Q: What is the target, and where is the site?

A: It is the positive regulator of CheA protein activity from Sandaracinus amylolyticus. The site spans strands, loops and a helix, mixing hydrophobic and charged residues.

Q: Here is the target: MGQQVVRFRVATAQLAIAAEHVDEIVPCDAPTIVPGVPAHVAGIVAVRGDAVPLLDLRIFLGLGDAVRSEDREPRVLVVRAAGYRVGLICDVVVGVRAIDEESLAPPASVQPPELREHAQAQLDLGDAIAVVLDVERMLEAARA

And my starting 64-residue minibinder: SLTIAEMIAILEEIIAILEEEIEEAKENGGDDDDSKEEIRRLKFKKGSTAFLLAILKQVEAKQQ

The two are predicted to dock like this:
């Protein structure tokens, strides 16, 4: 029995989230800044008339500032977990991929440690190895 | 301009209103698709508001 993931990239990282957590993917509009919040909270954008807080994964996961030239159309991946709804800023959303359990491995070798802390698994996609994020744990940590 | 405490109070009020609206939709609505969509939309707003509230409460706690 296969599961589905949404594959995306942030900086040089190949990432994935179980599709069941993903509400929608929208263009990344300029956020409204909220003074005083942690740096990894980029602000708020309107998504279908709702104010949705944005999480900057470059900052939160320690991924640096590098951007591939083809990854210049950022998207917001709107996710729900842990009773929260948050937009994740992505450099590109690659697509939805069905996966087999055999493609998953423990995330022990994931780098950097900030990313490993929130990794559920490593996923062999054939053309790349992606990190599957534990979205519930990540959102609980990101509120701090 | 709003203070952190004022923003928290506003977000808490918004959550309370959303919880009330969700309960009213459950009590007054049937099983039809419009009622289910309304409840889902209200829950989405609540989830977005809840994350921001949690952030601001941590910011306030650190200022102490």

How are variants judged?

A: All structures and binding changes are computed, not measured. Each variant is compared with the template, the best design so far.

Q: Would ordering S48A+F51G give me a better binder?

A: No, a far worse one is predicted, with no reliable pose. In the binder's second helix, Ser48 hydrogen-bonds to target Arg85, and Phe51 nestles among target Pro53, Tyr84 and Val86. The edits remove both hydroxyl and ring.

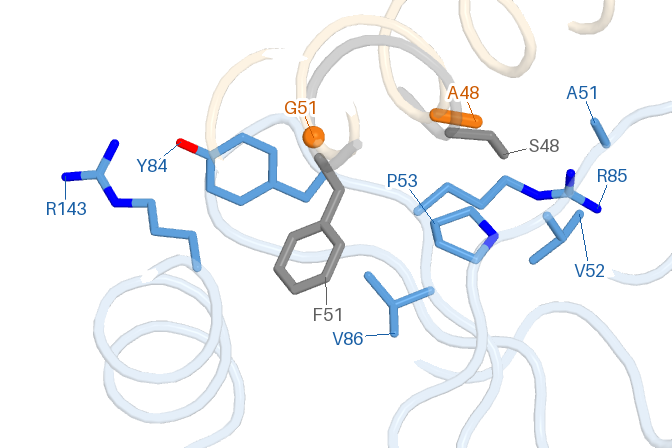
S48A+F51G overlaid on the template's pose near target Tyr84 and Arg85, with old side chains gray, new ones orange and target residues blue. Dashes in these pictures mark polar contacts in a single prediction; the description keeps to bonds found in a majority of the models.

Q: True or false: K45R+F51W would cost some binding.

A: False; predicted binding is retained, and the template stays. Arg45 keeps the salt bridge to target Asp50. Trp51 adds a hydrogen bond to the target's Leu139 backbone, but binder Ser48 loses its own, perhaps offsetting that.

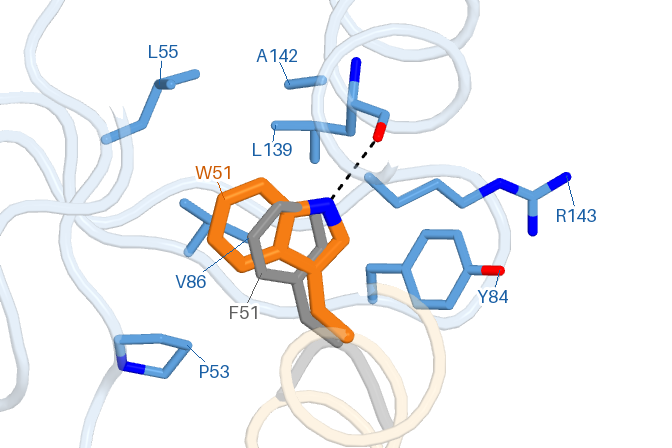
F51W among target Pro53, Tyr84 and Leu139.

Q: Were the binder to carry G47S+I55V, how would it fare?

A: Likely far better, so this becomes the template. Ser47 keeps glycine's backbone hydrogen bond to target Arg85, adds one to the target's Gly83 backbone, and rests against target Tyr84 and Arg85. The smaller Val55 meets target Val37, Val41 and Arg143, as isoleucine does. Either edit could be responsible.

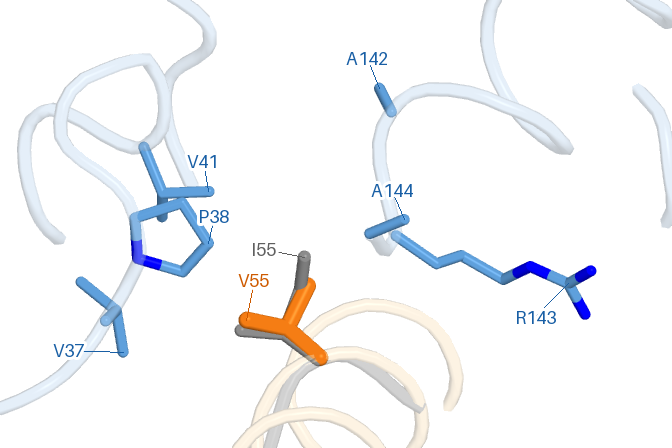
I55V beside target Val37, Val41 and Arg143.

Q: After F44S+F51W, how well does it bind?

A: Probably better, and both edits carry forward. Ser44 replaces a ring lying against charged target Asp23, Arg80 and Arg85, and hydrogen-bonds to that Arg80. Trp51 reaches target Val41 and bonds to the target's Leu139 backbone, which phenylalanine's ring cannot do.

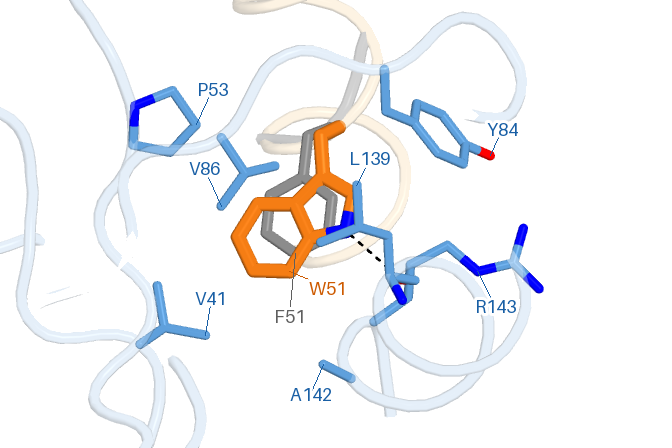
F51W among target Val41, Tyr84 and Leu139.

Q: Would ordering S44D+K45R improve on that?

A: Yes, a better binder is predicted, and it becomes the template. Asp44 turns the hydrogen bond with target Arg80 into a salt bridge, while Arg45 makes one with target Asp50, which Lys45 only touches in the outgoing template. These pairings apparently outweigh placing Asp44 near the target's negative Asp23.

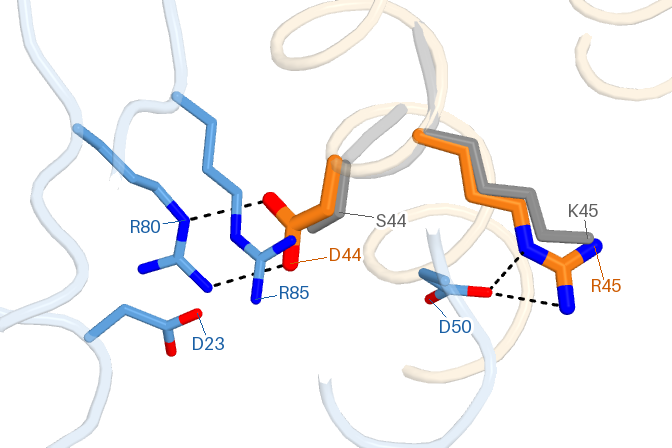
S44D+K45R with target Asp23, Asp50 and Arg80.

Q: True or false: S47N+A50L would weaken binding.

A: False; modelled binding holds, leaving the template unchanged. Asn47 loses the hydrogen bond to target Gly83 but keeps the backbone bond to target Arg85. Leu50, like alanine, simply leans on target Tyr84.

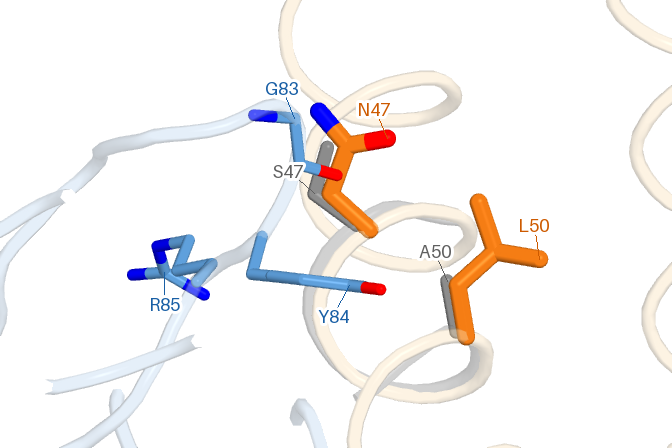
S47N+A50L beside target Gly83, Tyr84 and Arg85.

Q: How would E21Q+S47G fare?

A: Likely on par with the template, which stays. Binder position 21 makes no lasting target contact, and Gly47 keeps only the backbone bond to target Arg85. Serine's side chain looks dispensable here, suggesting that I55V drives the earlier gain.

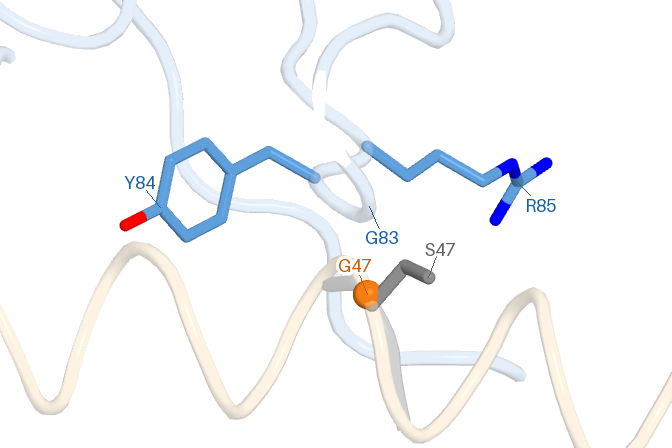
S47G beside target Gly83, Tyr84 and Arg85.

Q: After L52A+V55I, how well does it bind?

A: Probably far less well, with no dependable pose. Ala52 shortens a leucine that grazes target Ile44 and Pro53, while Ile55 may crowd valine's spot against target Val37 and Val41.

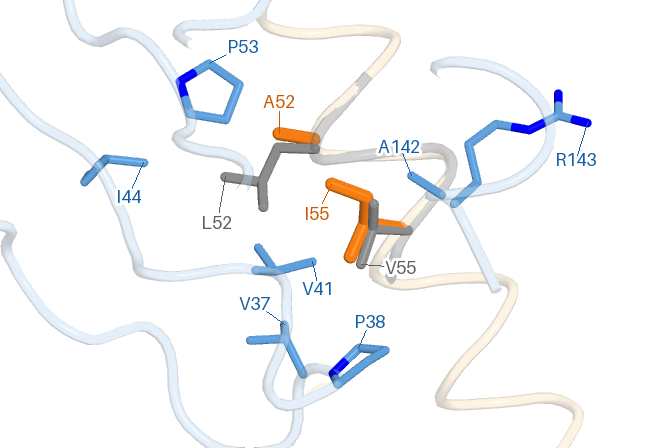
L52A+V55I overlaid on the template's pose near target Val37, Val41 and Ile44.

Q: Would S47R+V55G be a better binder to order?

A: No, it is predicted to be far worse, and its placement is uncertain. Gly55 gives up valine's hydrophobic packing, and Arg47 brings positive charge near target Arg85; either could hurt.

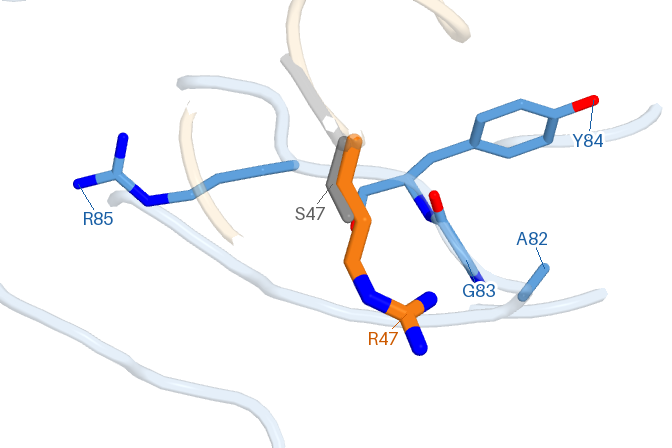
S47R overlaid on the template's pose near target Tyr84 and Arg85.

Q: True or false: R45H+S48D would cost binding.

A: True, a large loss is predicted, without a trustworthy pose. Histidine, shorter and mostly neutral, is unlikely to keep the salt bridge to target Asp50. Asp48 puts a charge where serine's small hydroxyl meets target Arg85.

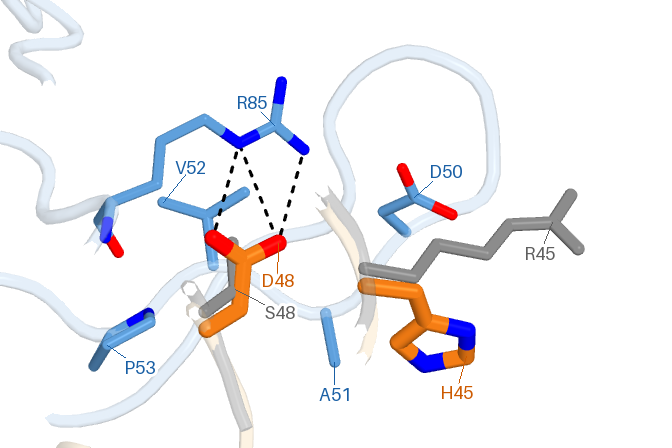
R45H+S48D near target Asp50, Val52 and Arg85.

Q: Were the binder to carry I4W+V55M, how would it compare?

A: Likely far worse, with no settled pose. Ile4, in the binder's first helix, only brushes target Pro35. Bulky tryptophan there, or long methionine in Val55's place, may not fit.

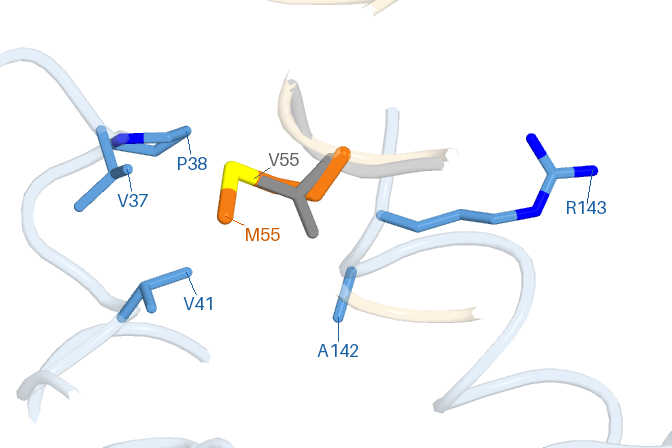
V55M near target Val37, Val41 and Arg143.

Q: How well does it bind after S47T+L56D?

A: Probably far less well, and the pose is unclear. Asp56 puts a charge where leucine skims the target's hydrophobic Val34 and Val37, while Thr47 adds a branch near target Tyr84. Either could be unfavorable.

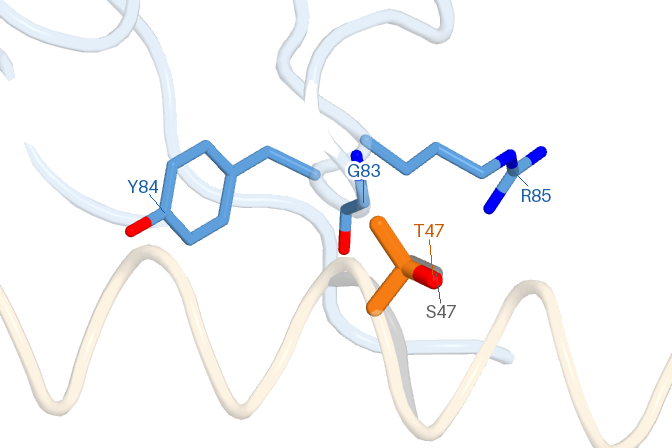
S47T overlaid on the template's pose near target Gly83 and Tyr84.

Q: Would ordering R41P+V55I give me a better binder?

A: No, a far worse one is expected. Pro41 loses arginine's salt bridge to target Asp50 and hydrogen bond to the target's Arg48 backbone, and may distort the helix. Ile55 keeps valine's partners and adds target Pro38, but binder Trp51 shifts from target Val41 to target Leu55, and binder Gln58 leaves target Ala144.

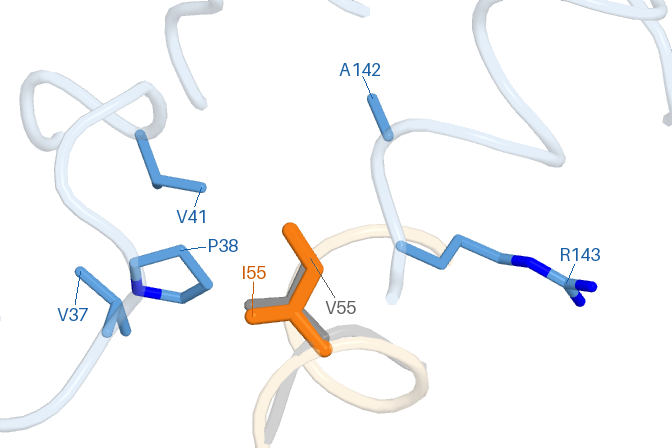
V55I beside target Val37, Pro38 and Val41.

Q: True or false: S48E+A54L would sacrifice binding.

A: True, predicted binding falls sharply, and no clear pose emerges. Both edits enlarge small interface residues, Ser48 by target Arg85 and Ala54 by target Arg143, possibly holding the helix away.

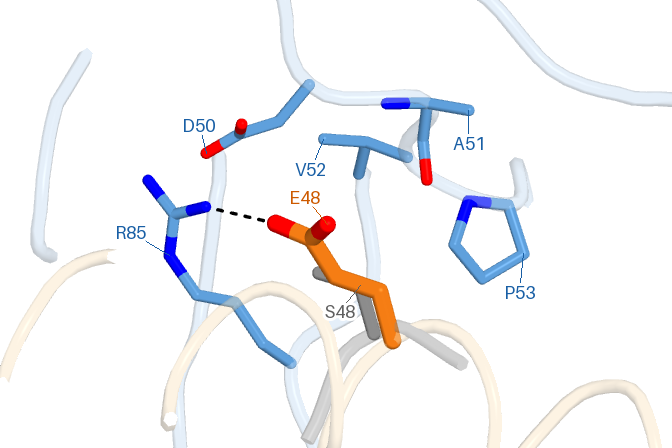
S48E near target Asp50, Val52 and Arg85.

Q: How would R41K+V55A fare against the template?

A: Likely far worse, with its position unresolved. Lys41 keeps the charge but lacks arginine's forked hydrogen-bonding group, and Ala55 may underfill the space by target Val37 and Val41.

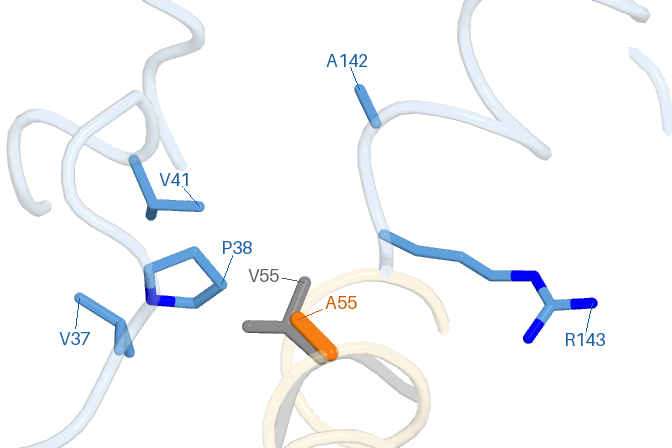
V55A near target Val37, Val41 and Arg143.

Q: After R41S+S48T, how is binding?

A: Probably much weaker, with no reliable pose. Ser41 cannot form a salt bridge with target Asp50. Thr48 keeps a hydroxyl, though its extra methyl may crowd the interface.

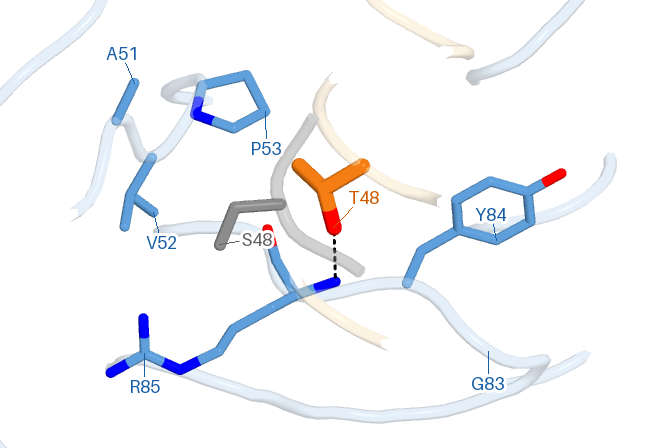
S48T near target Val52, Pro53 and Arg85.

Q: Would ordering S48K+A50V be an improvement?

A: No, it is predicted to bind far worse and cannot be placed with confidence. Lys48 may repel target Arg85, serine's partner. Val50 suits a helix less than alanine, although leucine's earlier tolerance there points more toward Lys48.

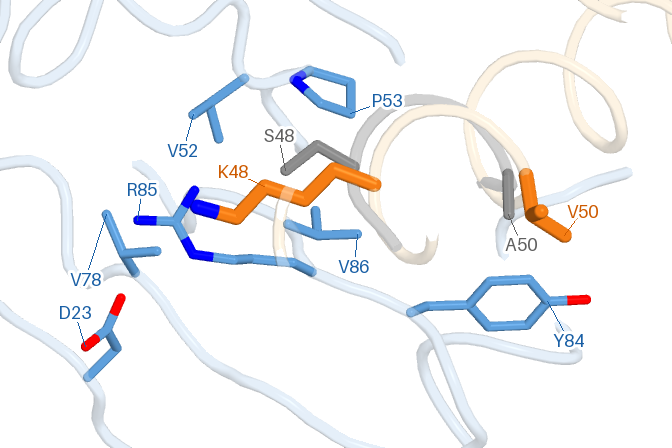
S48K+A50V overlaid on the template's pose near target Tyr84 and Arg85.

Q: True or false: M7S+V59L would cost some binding.

A: True, a loss is predicted. Ser7 drops methionine's light touch on target Val34 and Pro35. Leu59 settles on target Gly36, in a loop valine only grazes, and binder Gln58 loses target Ala144. These small shifts don't clearly explain the result.

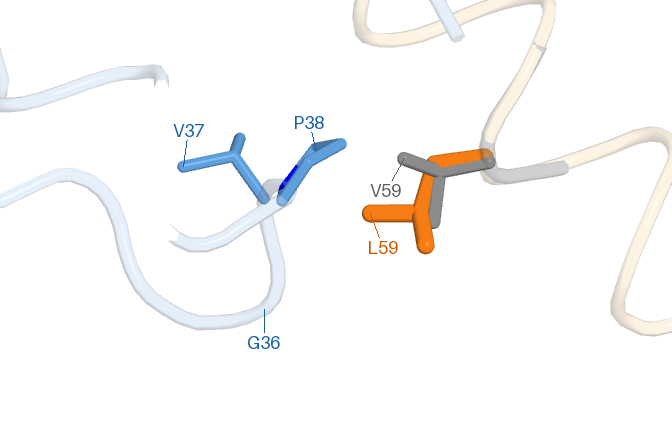
V59L beside target Gly36, Val37 and Pro38.

Q: Were the binder to carry S47N+L52F, how would it fare?

A: Likely far worse. Asn47 again loses the bond to target Gly83, a change tolerated earlier, so suspicion falls on Phe52. It presses on target Val34, Ile44 and Pro53, more contact than leucine makes; crowding is possible, but the contacts alone don't explain the loss.

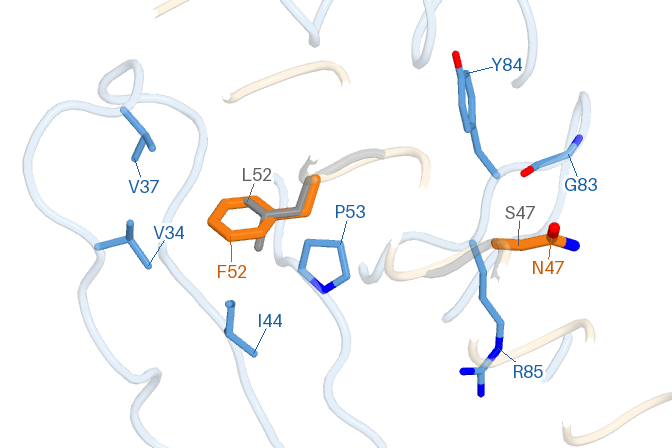
S47N+L52F with target Val34, Ile44, Pro53 and Gly83.

Q: Which design is best overall?

A: The template carrying F44D+K45R+G47S+F51W+I55V, predicted to bind far better than the start, with a confidently modelled interface: SLTIAEMIAILEEIIAILEEEIEEAKENGGDDDDSKEEIRRLKDRKSSTAWLLAVLKQVEAKQQ

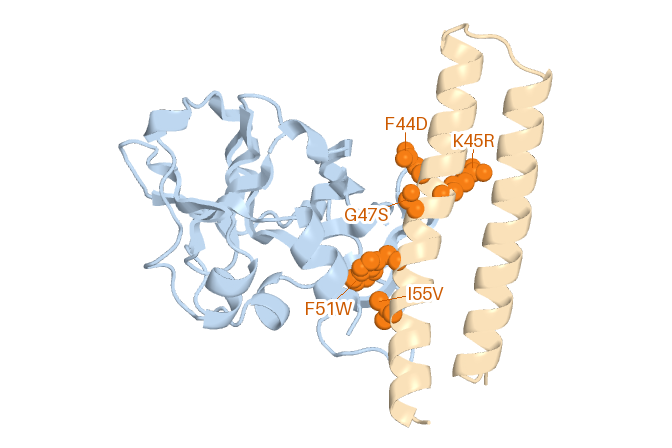
The final complex, with the target pale blue, the binder pale orange and side chains that differ from the start as orange spheres.

Q: What does this target want from a binder?

A: The predictions favor a helix with a charged stretch followed by a hydrophobic one. Binder Arg41 and Arg45 pair with target Asp50, and binder Asp44 with target Arg80. Binder Ser48 and the backbone at position 47 hydrogen-bond to target Arg85, with serine, glycine or asparagine acceptable at 47. Binder Trp51 supplies a large ring among target Pro53, Tyr84 and Val86 and bonds to the target's Leu139 backbone, while compact binder Val55 suits target Val37 and Val41.

They disfavor replacing binder Arg41 or Val55, enlarging Ser48, removing the ring at 51, resizing Leu52, or putting a charge at 56. Because the edits come in pairs, each of these single-position lessons remains an inference.